# Reviewing a minibinder against a bacterial hemerythrin-like protein

The starting design was an 84-residue minibinder modelled with two helices lying against a largely helical face of a bacterial hemerythrin-like domain-containing protein. All structures and binding outcomes here are computed predictions, with no affinity measurements behind them.

Target sequence: MITFEEINHHNHKILERINIISYMIKDRTICDSDVTCDLFFDLMDRIKNQMDVEERELYRDMLTHSDSSIKTTADNFLSGAAEIRRVYKHYMKRWCHNKNLRIKNHEEFVQETDDFLDLIQLRIIDKTEKFYPAVRSVYGEKMAA

Starting binder sequence: EDERRRLEDIEEELEQLIEAIERATEAIRERFLEEAKNSDDPGAREDYIRTLRIAEELFADLLERREARLFREFDDDDDDDDDD

A model of the two together, with the target as the first chain:
């Protein structure tokens, strides 16, 4: 089972990459570079993997918990997770093909990428303030290691 | 000979990545320097220095992982040469 230290580490790596990629994509020449491509797909993989791990490991016991406050929190965040995954899939379908970026319009790419990455940042903040405290109350001992 | 050509291809790919990293680092440094010149906030300068260090660390990690992947694939291709 994933630990809180691992969750924090993974989210921290996502946030660092968001910050850096946001600068790199604004310059068209840097945006087209191999290093931007590598960082971009590293970031997207980390976002997806974190969603996959959390959905696989955190929700079941919360959704069936006797405390209605915990169930409501889990319900709300699971609904949000589904929405984030839908947005992720739509974004990747528009801008990515065979692990390459397809940037027909750089200005549109920058705007949509900024919007998507802002959504991810807000999601991480929301989880940190509301979701993970509830997760800690359910799994505390199992995830402390 | 085929092995030498494959190693040369790996070296060329790594060199291209290193050059891209150098260009990206310089572009990031130039943008941060410009932002620092336009800011009256001393905290902004500290933030940009930390951000540049993070970027350099990320790029070093990307290069290391690309190198490990390329040499792992090189070894795997040797194992596959025995197929029909």
């Amino acid at each position: 089972m994933i630990t809180f230290e691992e969750i924090n580490h993974h989210n921290h790596k996502i946030l660092e990459r968001i910050n850096i990629i946001s600068y790199m994509i604004k310059d068209r020449t840097i945006c087209d570079s191999d290093v931007t491509c590598d960082l971009f797909f590293d970031l997207m993989d980390r976002i997806k993997n974190q969603m996959d791990v959390e959905e696989r490991e955190l929700y079941r016991d919360m959704l069936t918990h006797s405390d209605s406050s915990i169930k409501t929190t889990a319900d709300n965040f699971l609904s949000g997770a589904a929405e984030i995954r839908r947005v992720y899939k739509h974004y990747m379908k528009r801008w990515c093909h065979n692990k390459n970026l397809r940037i027909k319009n750089h200005e549109e790419f920058v705007q949509e990428t900024d919007d998507f990455l802002d959504l991810i940042q807000l999601r991480i903040i929301d989880k940190t303030e509301k979701f993970y405290p509830a997760v800690r109350s359910v799994y505390g001992e199992k995830m402390a290691a | 000979e085929d092995e030498r050509r494959r190693l040369e291809d790996i070296e060329e790919e790594l060199e291209q990545l290193i050059e891209a990293i150098e260009r990206a680092t310089e572009a990031i440094r130039e943008r941060f320097l410009e932002e620092a010149k336009n800011s009256d906030d001393p905290g902004a300068r500290e933030d940009y220095i930390r951000t540049l260090r993070i970027a350099e660390e990320l790029f070093a990690d990307l290069l290391e992982r690309r190198e490990a992947r390329l040499f792992r694939e090189f070894d795997d291709d040797d194992d596959d040469d025995d197929d029909d």

The binder's first helix laid Leu17 and Ile21 against target Val35, Ala27 against target Ile30 and Ile28 against target Met24, while Arg31, Phe32 and Glu35 gathered around target Tyr23. Its second helix contributed a mostly hydrophobic strip of Ile54, Ala55, Leu58, Phe59 and Leu62. Alongside this, binder Asp61, Arg65 and Arg66 formed salt bridges with target Arg17, Asp42 and Asp38, respectively.

Each mutant was made from the running best and compared with it. Replacements always refer to binder residues.

## Phe59 to Leu and Leu62 to Ile

Changing Phe59 to Leu and Leu62 to Ile left predicted binding about level, and the starting design was retained. On the second helix, position 59 kept target Met24 but lost Val35, while position 62 kept target Asp38 and Leu39 but lost Asp42. Both side chains remained hydrophobic, which may explain why the reduced packing was tolerated.

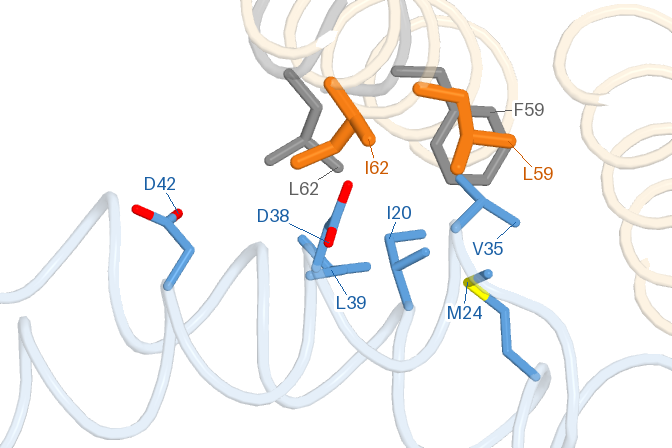
Phe59 to Leu and Leu62 to Ile near target Met24, Val35, Asp38, Leu39 and Asp42, with old side chains gray, new ones orange and target residues blue. Throughout, dashed lines are the polar contacts of just the one model drawn; the description keeps to bonds found in a majority of the models.

## Arg66 to Ile

Replacing Arg66 with Ile gave a far poorer predicted binder. The arginine had paired with target Asp38, and the mutant could not be placed reliably on the target. Isoleucine has neither the charge nor the reach for that pairing, a plausible part of the loss.

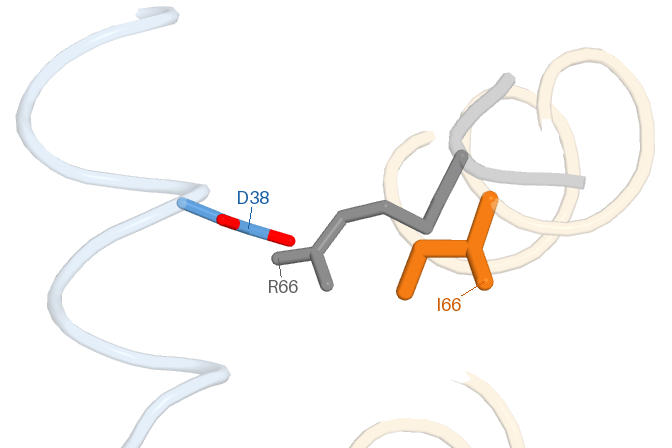
Arg66 to Ile beside target Asp38, with the mutant laid onto the earlier design's pose.

## Ile21 to Leu

With Ile21 changed to Leu, the modelled interface deteriorated. Both residues rested on target Val35 from the first helix, so the contacts offered no explanation. The position of the side chain's branch may have mattered to the fit.

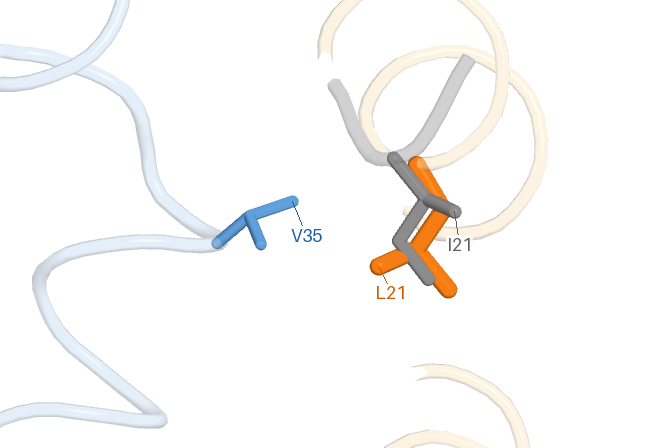
Ile21 to Leu beside target Val35.

## Asp61 to Glu

Asp61 to Glu was expected to help, and this mutant became the running best. Aspartate had formed a salt bridge with target Arg17, whereas glutamate, a methylene longer, reached both Arg17 and Arg46. The extra pairing might have contributed, but glutamate also suits a helix better than aspartate, and this comparison could not separate the two effects.

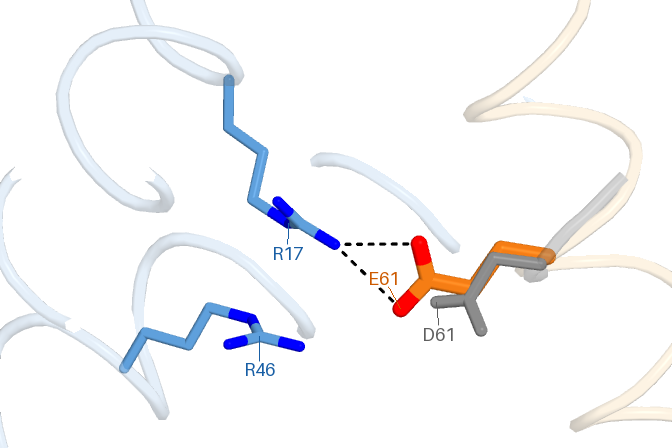
Asp61 to Glu with target Arg17 and Arg46.

## Ala20 to Phe

Putting Phe in place of Ala20 was expected to hurt badly. The alanine, on the first helix, had only grazed target Ser33, Asp34 and Val35, and the mutant had no dependable binding pose. Those light contacts probably marked a close approach with too little room for a ring.

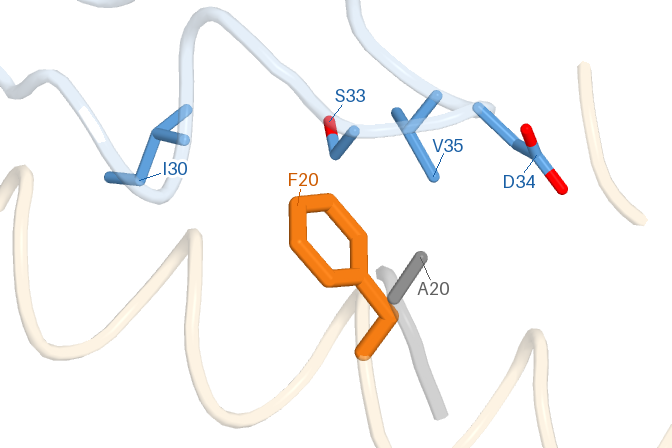
Ala20 to Phe near target Ile30, Ser33, Asp34 and Val35.

## Phe32 to Leu and Arg66 to Pro

Phe32 to Leu together with Arg66 to Pro made a poorer predicted binder. Leu32 still lay against target Tyr23, but Pro66 gave up the bridge to target Asp38 and found no lasting partner. Also lost were Arg31's hydrogen bond to the target Tyr23 backbone, Glu61's bridge to target Arg46 and Leu62's packing on target Asp42. Proline removes the charge and can distort a helix, though the blame could not be assigned to it alone.

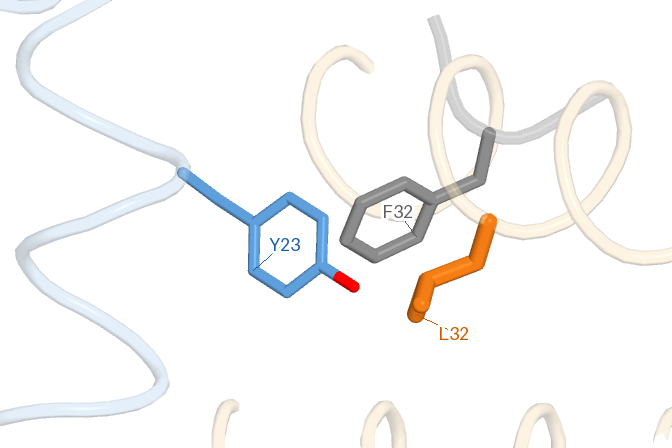
Phe32 to Leu beside target Tyr23.

## Arg31 to Tyr and Leu58 to Gly

When Arg31 became Tyr and Leu58 became Gly, the modelled interface deteriorated sharply. Arg31 had hydrogen-bonded to the backbone of target Tyr23, and Leu58 had covered target Arg17, Ile20 and Leu39. No trustworthy pose emerged for the mutant. Either replacement could have been responsible, since tyrosine lacks arginine's flexible reach and glycine both removes packing and weakens helices.

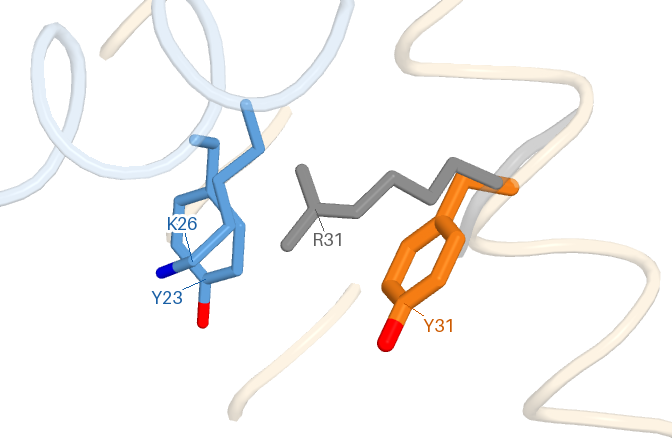
Arg31 to Tyr near target Tyr23 and Lys26, with the mutant laid onto the earlier design's pose.

## Ala20 to Ile and Arg23 to His

Combining Ala20 to Ile with Arg23 to His produced a much poorer predicted binder. Ala20 had skimmed target Ser33, Asp34 and Val35, and Arg23 had brushed target Thr29 and Ile30, but the mutant's placement was uncertain. Crowding at position 20 would agree with the phenylalanine result, although histidine's share was unknown.

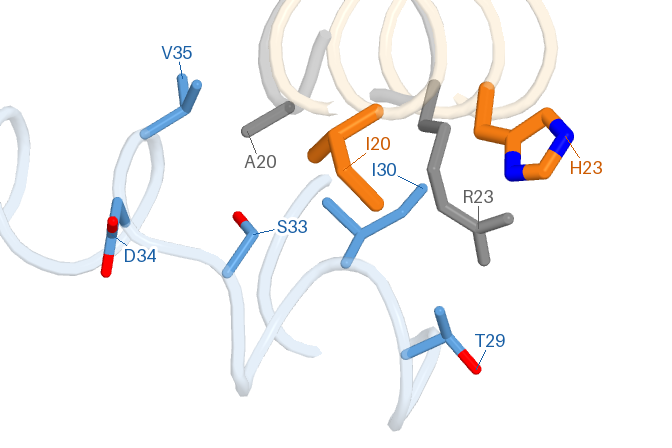
Ala20 to Ile and Arg23 to His near target Thr29, Ile30, Ser33, Asp34 and Val35.

## Ala55 to Tyr

The replacement of Ala55 with Tyr was expected to hurt severely. The alanine had sat on target Ile20 within the second helix's hydrophobic strip, and the mutant yielded no convincing bound arrangement. A large, rigid ring with a polar tip probably could not be housed there.

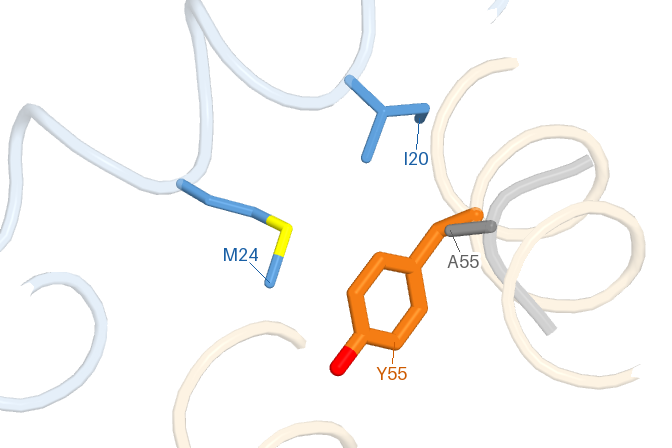
Ala55 to Tyr near target Ile20 and Met24.

## Ala20 to Pro and Tyr48 to Lys

The modelled interface deteriorated with Ala20 to Pro and Tyr48 to Lys. Pro20 kept only a faint contact with target Val35, and Lys48 stayed as marginal to target Tyr23 as the tyrosine had been. Arg31 gained target Asp27, but Leu17 left target Asp34 and Val35, and Leu58 left target Leu39. Proline may have disturbed the first helix, though its effect was not isolated.

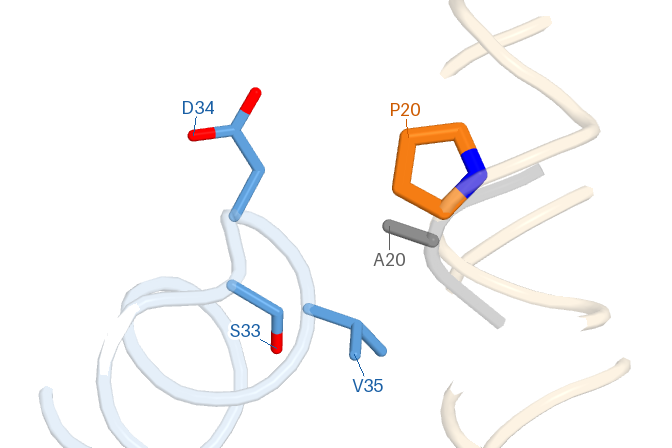
Ala20 to Pro near target Ser33, Asp34 and Val35.

## Ala24 to Ile

Ala24 to Ile made no appreciable difference to predicted binding and was not kept. Where alanine had lightly touched target Met24, Ile30 and Val35, isoleucine packed against the latter two. Along the same helix, however, Leu17 lost target Asp34 and Val35, and Ala27 lost target Ile30. The added bulk seemed to trade one set of contacts for another.

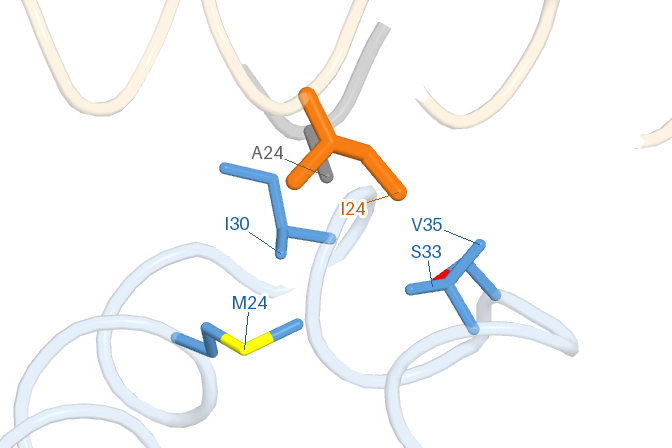
Ala24 to Ile among target Met24, Ile30, Ser33 and Val35.

## Glu61 to Ala

With Ala replacing Glu61, the mutant was a comparable predicted binder, and glutamate stayed. The bridges to target Arg17 and Arg46 disappeared, while Phe59 picked up target Ile20. Those bridges therefore looked dispensable. Since alanine also favors helices, the earlier gain may have come mainly from removing aspartate.

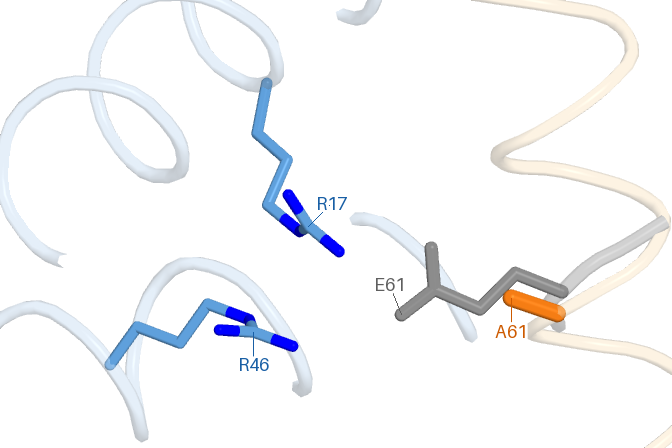
Glu61 to Ala with target Arg17 and Arg46.

## Arg66 to Lys

Exchanging Arg66 for Lys was expected to hurt. Lysine kept the positive charge but scarcely reached target Asp38. Elsewhere, Arg31 lost its hydrogen bond to the target Tyr23 backbone, Leu58 lost target Leu39 and Leu62 lost target Asp42. Together with the isoleucine and proline mutants, this suggested that the position depended on arginine's length and broad guanidinium group as well as its charge.

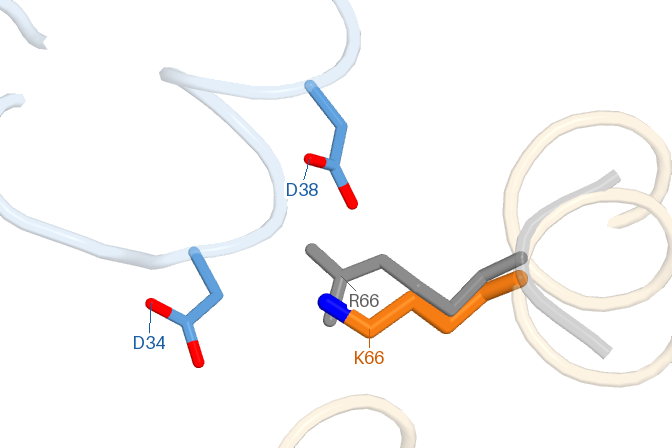
Arg66 to Lys near target Asp34 and Asp38.

## Glu61 to Gln

After Glu61 was changed to Gln, the modelled interface held roughly steady, leaving the running best in place. The neutral amide made neither salt bridge and only brushed target Arg17. Like alanine, it indicated that a negative charge was optional here.

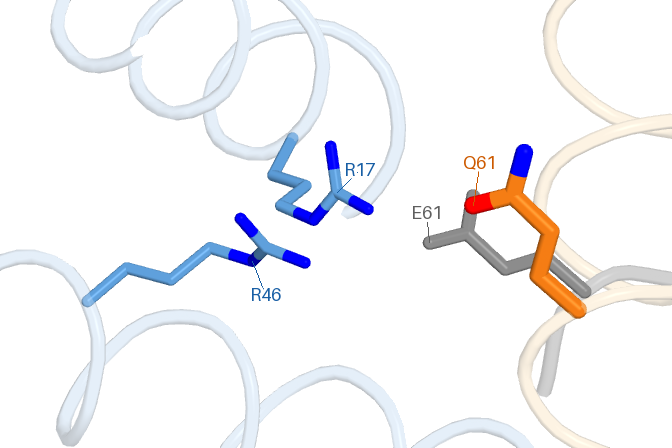
Glu61 to Gln with target Arg17 and Arg46.

## Phe32 to Asp and Glu61 to Asp

The mutant carrying Phe32 to Asp and Glu61 to Asp was a poorer predicted binder. Asp32 still met target Tyr23 but offered a carboxylate in place of an aromatic surface. Asp61 lost both bridges and made only glancing contact with target Arg17. Aspartate had already compared unfavorably with glutamate at 61, so the cost at 32 could not be established.

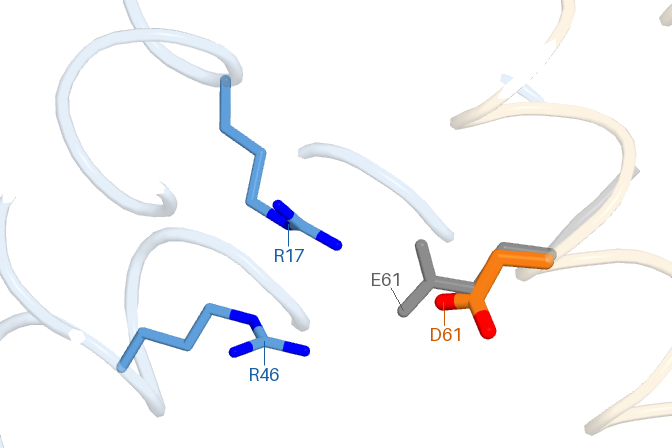
Glu61 to Asp with target Arg17 and Arg46.

## Leu17 to Tyr

On replacing Leu17 with Tyr, the modelled interface improved greatly, making this the running best. Tyrosine preserved leucine's packing on target Asp34 and Val35, extended it to target Asp38 and hydrogen-bonded to that residue. A ring tipped with a hydroxyl appeared well suited to a spot where nonpolar surface meets acidic groups.

Phe59 also gained target Ile20. The improvement came despite Glu13 nearing the like-charged target Asp34, Arg31 losing its hydrogen bond to the target Tyr23 backbone, and Leu62 leaving target Asp42.

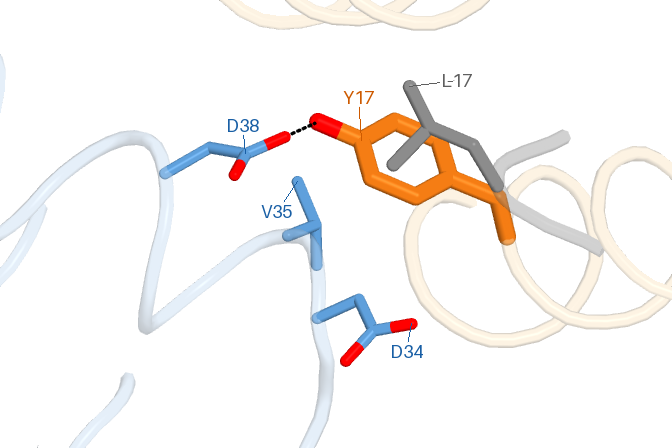
Leu17 to Tyr with target Asp34, Val35 and Asp38.

## Ile28 to Glu and Leu58 to Ile

Ile28 to Glu with Leu58 to Ile gave a better predicted binder, and both were carried forward. Position 28, by then resting on target Tyr23, added target Ile20, presumably through glutamate's methylene groups. Position 58 moved from target Arg17, Ile20 and Leu39 to target Glu16 and Arg17. Meanwhile, Phe32 reached target Ile20, and Arg31 hydrogen-bonded to both the backbone and side chain of target Asn19. This suggested a modest reseating of the helices, for which neither replacement could be credited alone.

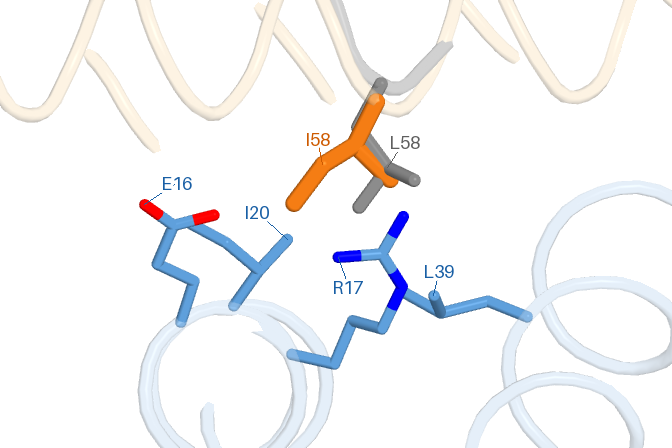
Leu58 to Ile near target Glu16, Arg17, Ile20 and Leu39.

## Ala55 to Leu

Ala55 to Leu was expected neither to help nor to hurt, and alanine was retained. Leucine packed on target Ile20 as alanine had, while Phe59 lost its contact with that residue. A flexible aliphatic group apparently fitted where tyrosine had not, although the surrounding design had changed between the two mutants.

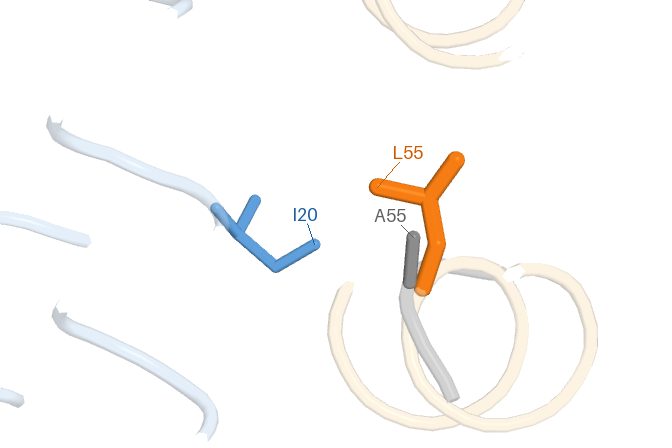
Ala55 to Leu beside target Ile20.

## The final design and what the target favors

The best design overall carried Leu17 to Tyr, Ile28 to Glu, Leu58 to Ile and Asp61 to Glu. It was a far better predicted binder than the starting design, with a confidently modelled interface.

Final binder sequence: EDERRRLEDIEEELEQYIEAIERATEAERERFLEEAKNSDDPGAREDYIRTLRIAEEIFAELLERREARLFREFDDDDDDDDDD

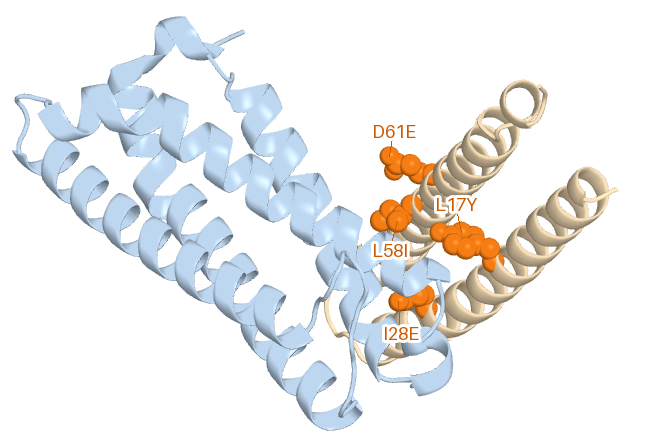
The whole final complex, with the target pale blue, the binder pale orange and side chains that differ from the start shown as orange spheres.

The predictions favored a hydrophobic center over target Ile20, Met24, Val35 and Leu39, supplied by binder Ile21, Phe32, Ala55, Phe59 and Leu62. Isoleucine was preferred to leucine at 21, while aliphatic alternatives were tolerated at 55 and, as a pair, at 59 and 62. Glu28 and Ile58 were favored together, with Arg31 hydrogen-bonding to target Asn19.

The clearest preferences centered on target Asp38, which was best served by a tyrosine at binder position 17 for packing and hydrogen bonding, and an arginine at 66 for a salt bridge. In the final model, binder Arg69 also paired with it, and Arg65 with target Asp42, though neither position was varied. Binder position 61 accepted glutamate, glutamine or alanine about equally.

The predictions argued against enlarging binder Ala20, placing tyrosine at 55, returning to aspartate at 61 or giving up Arg66, even for lysine. Proline or glycine within the helices and replacements of Phe32 also warranted caution, although these appeared only in double mutants.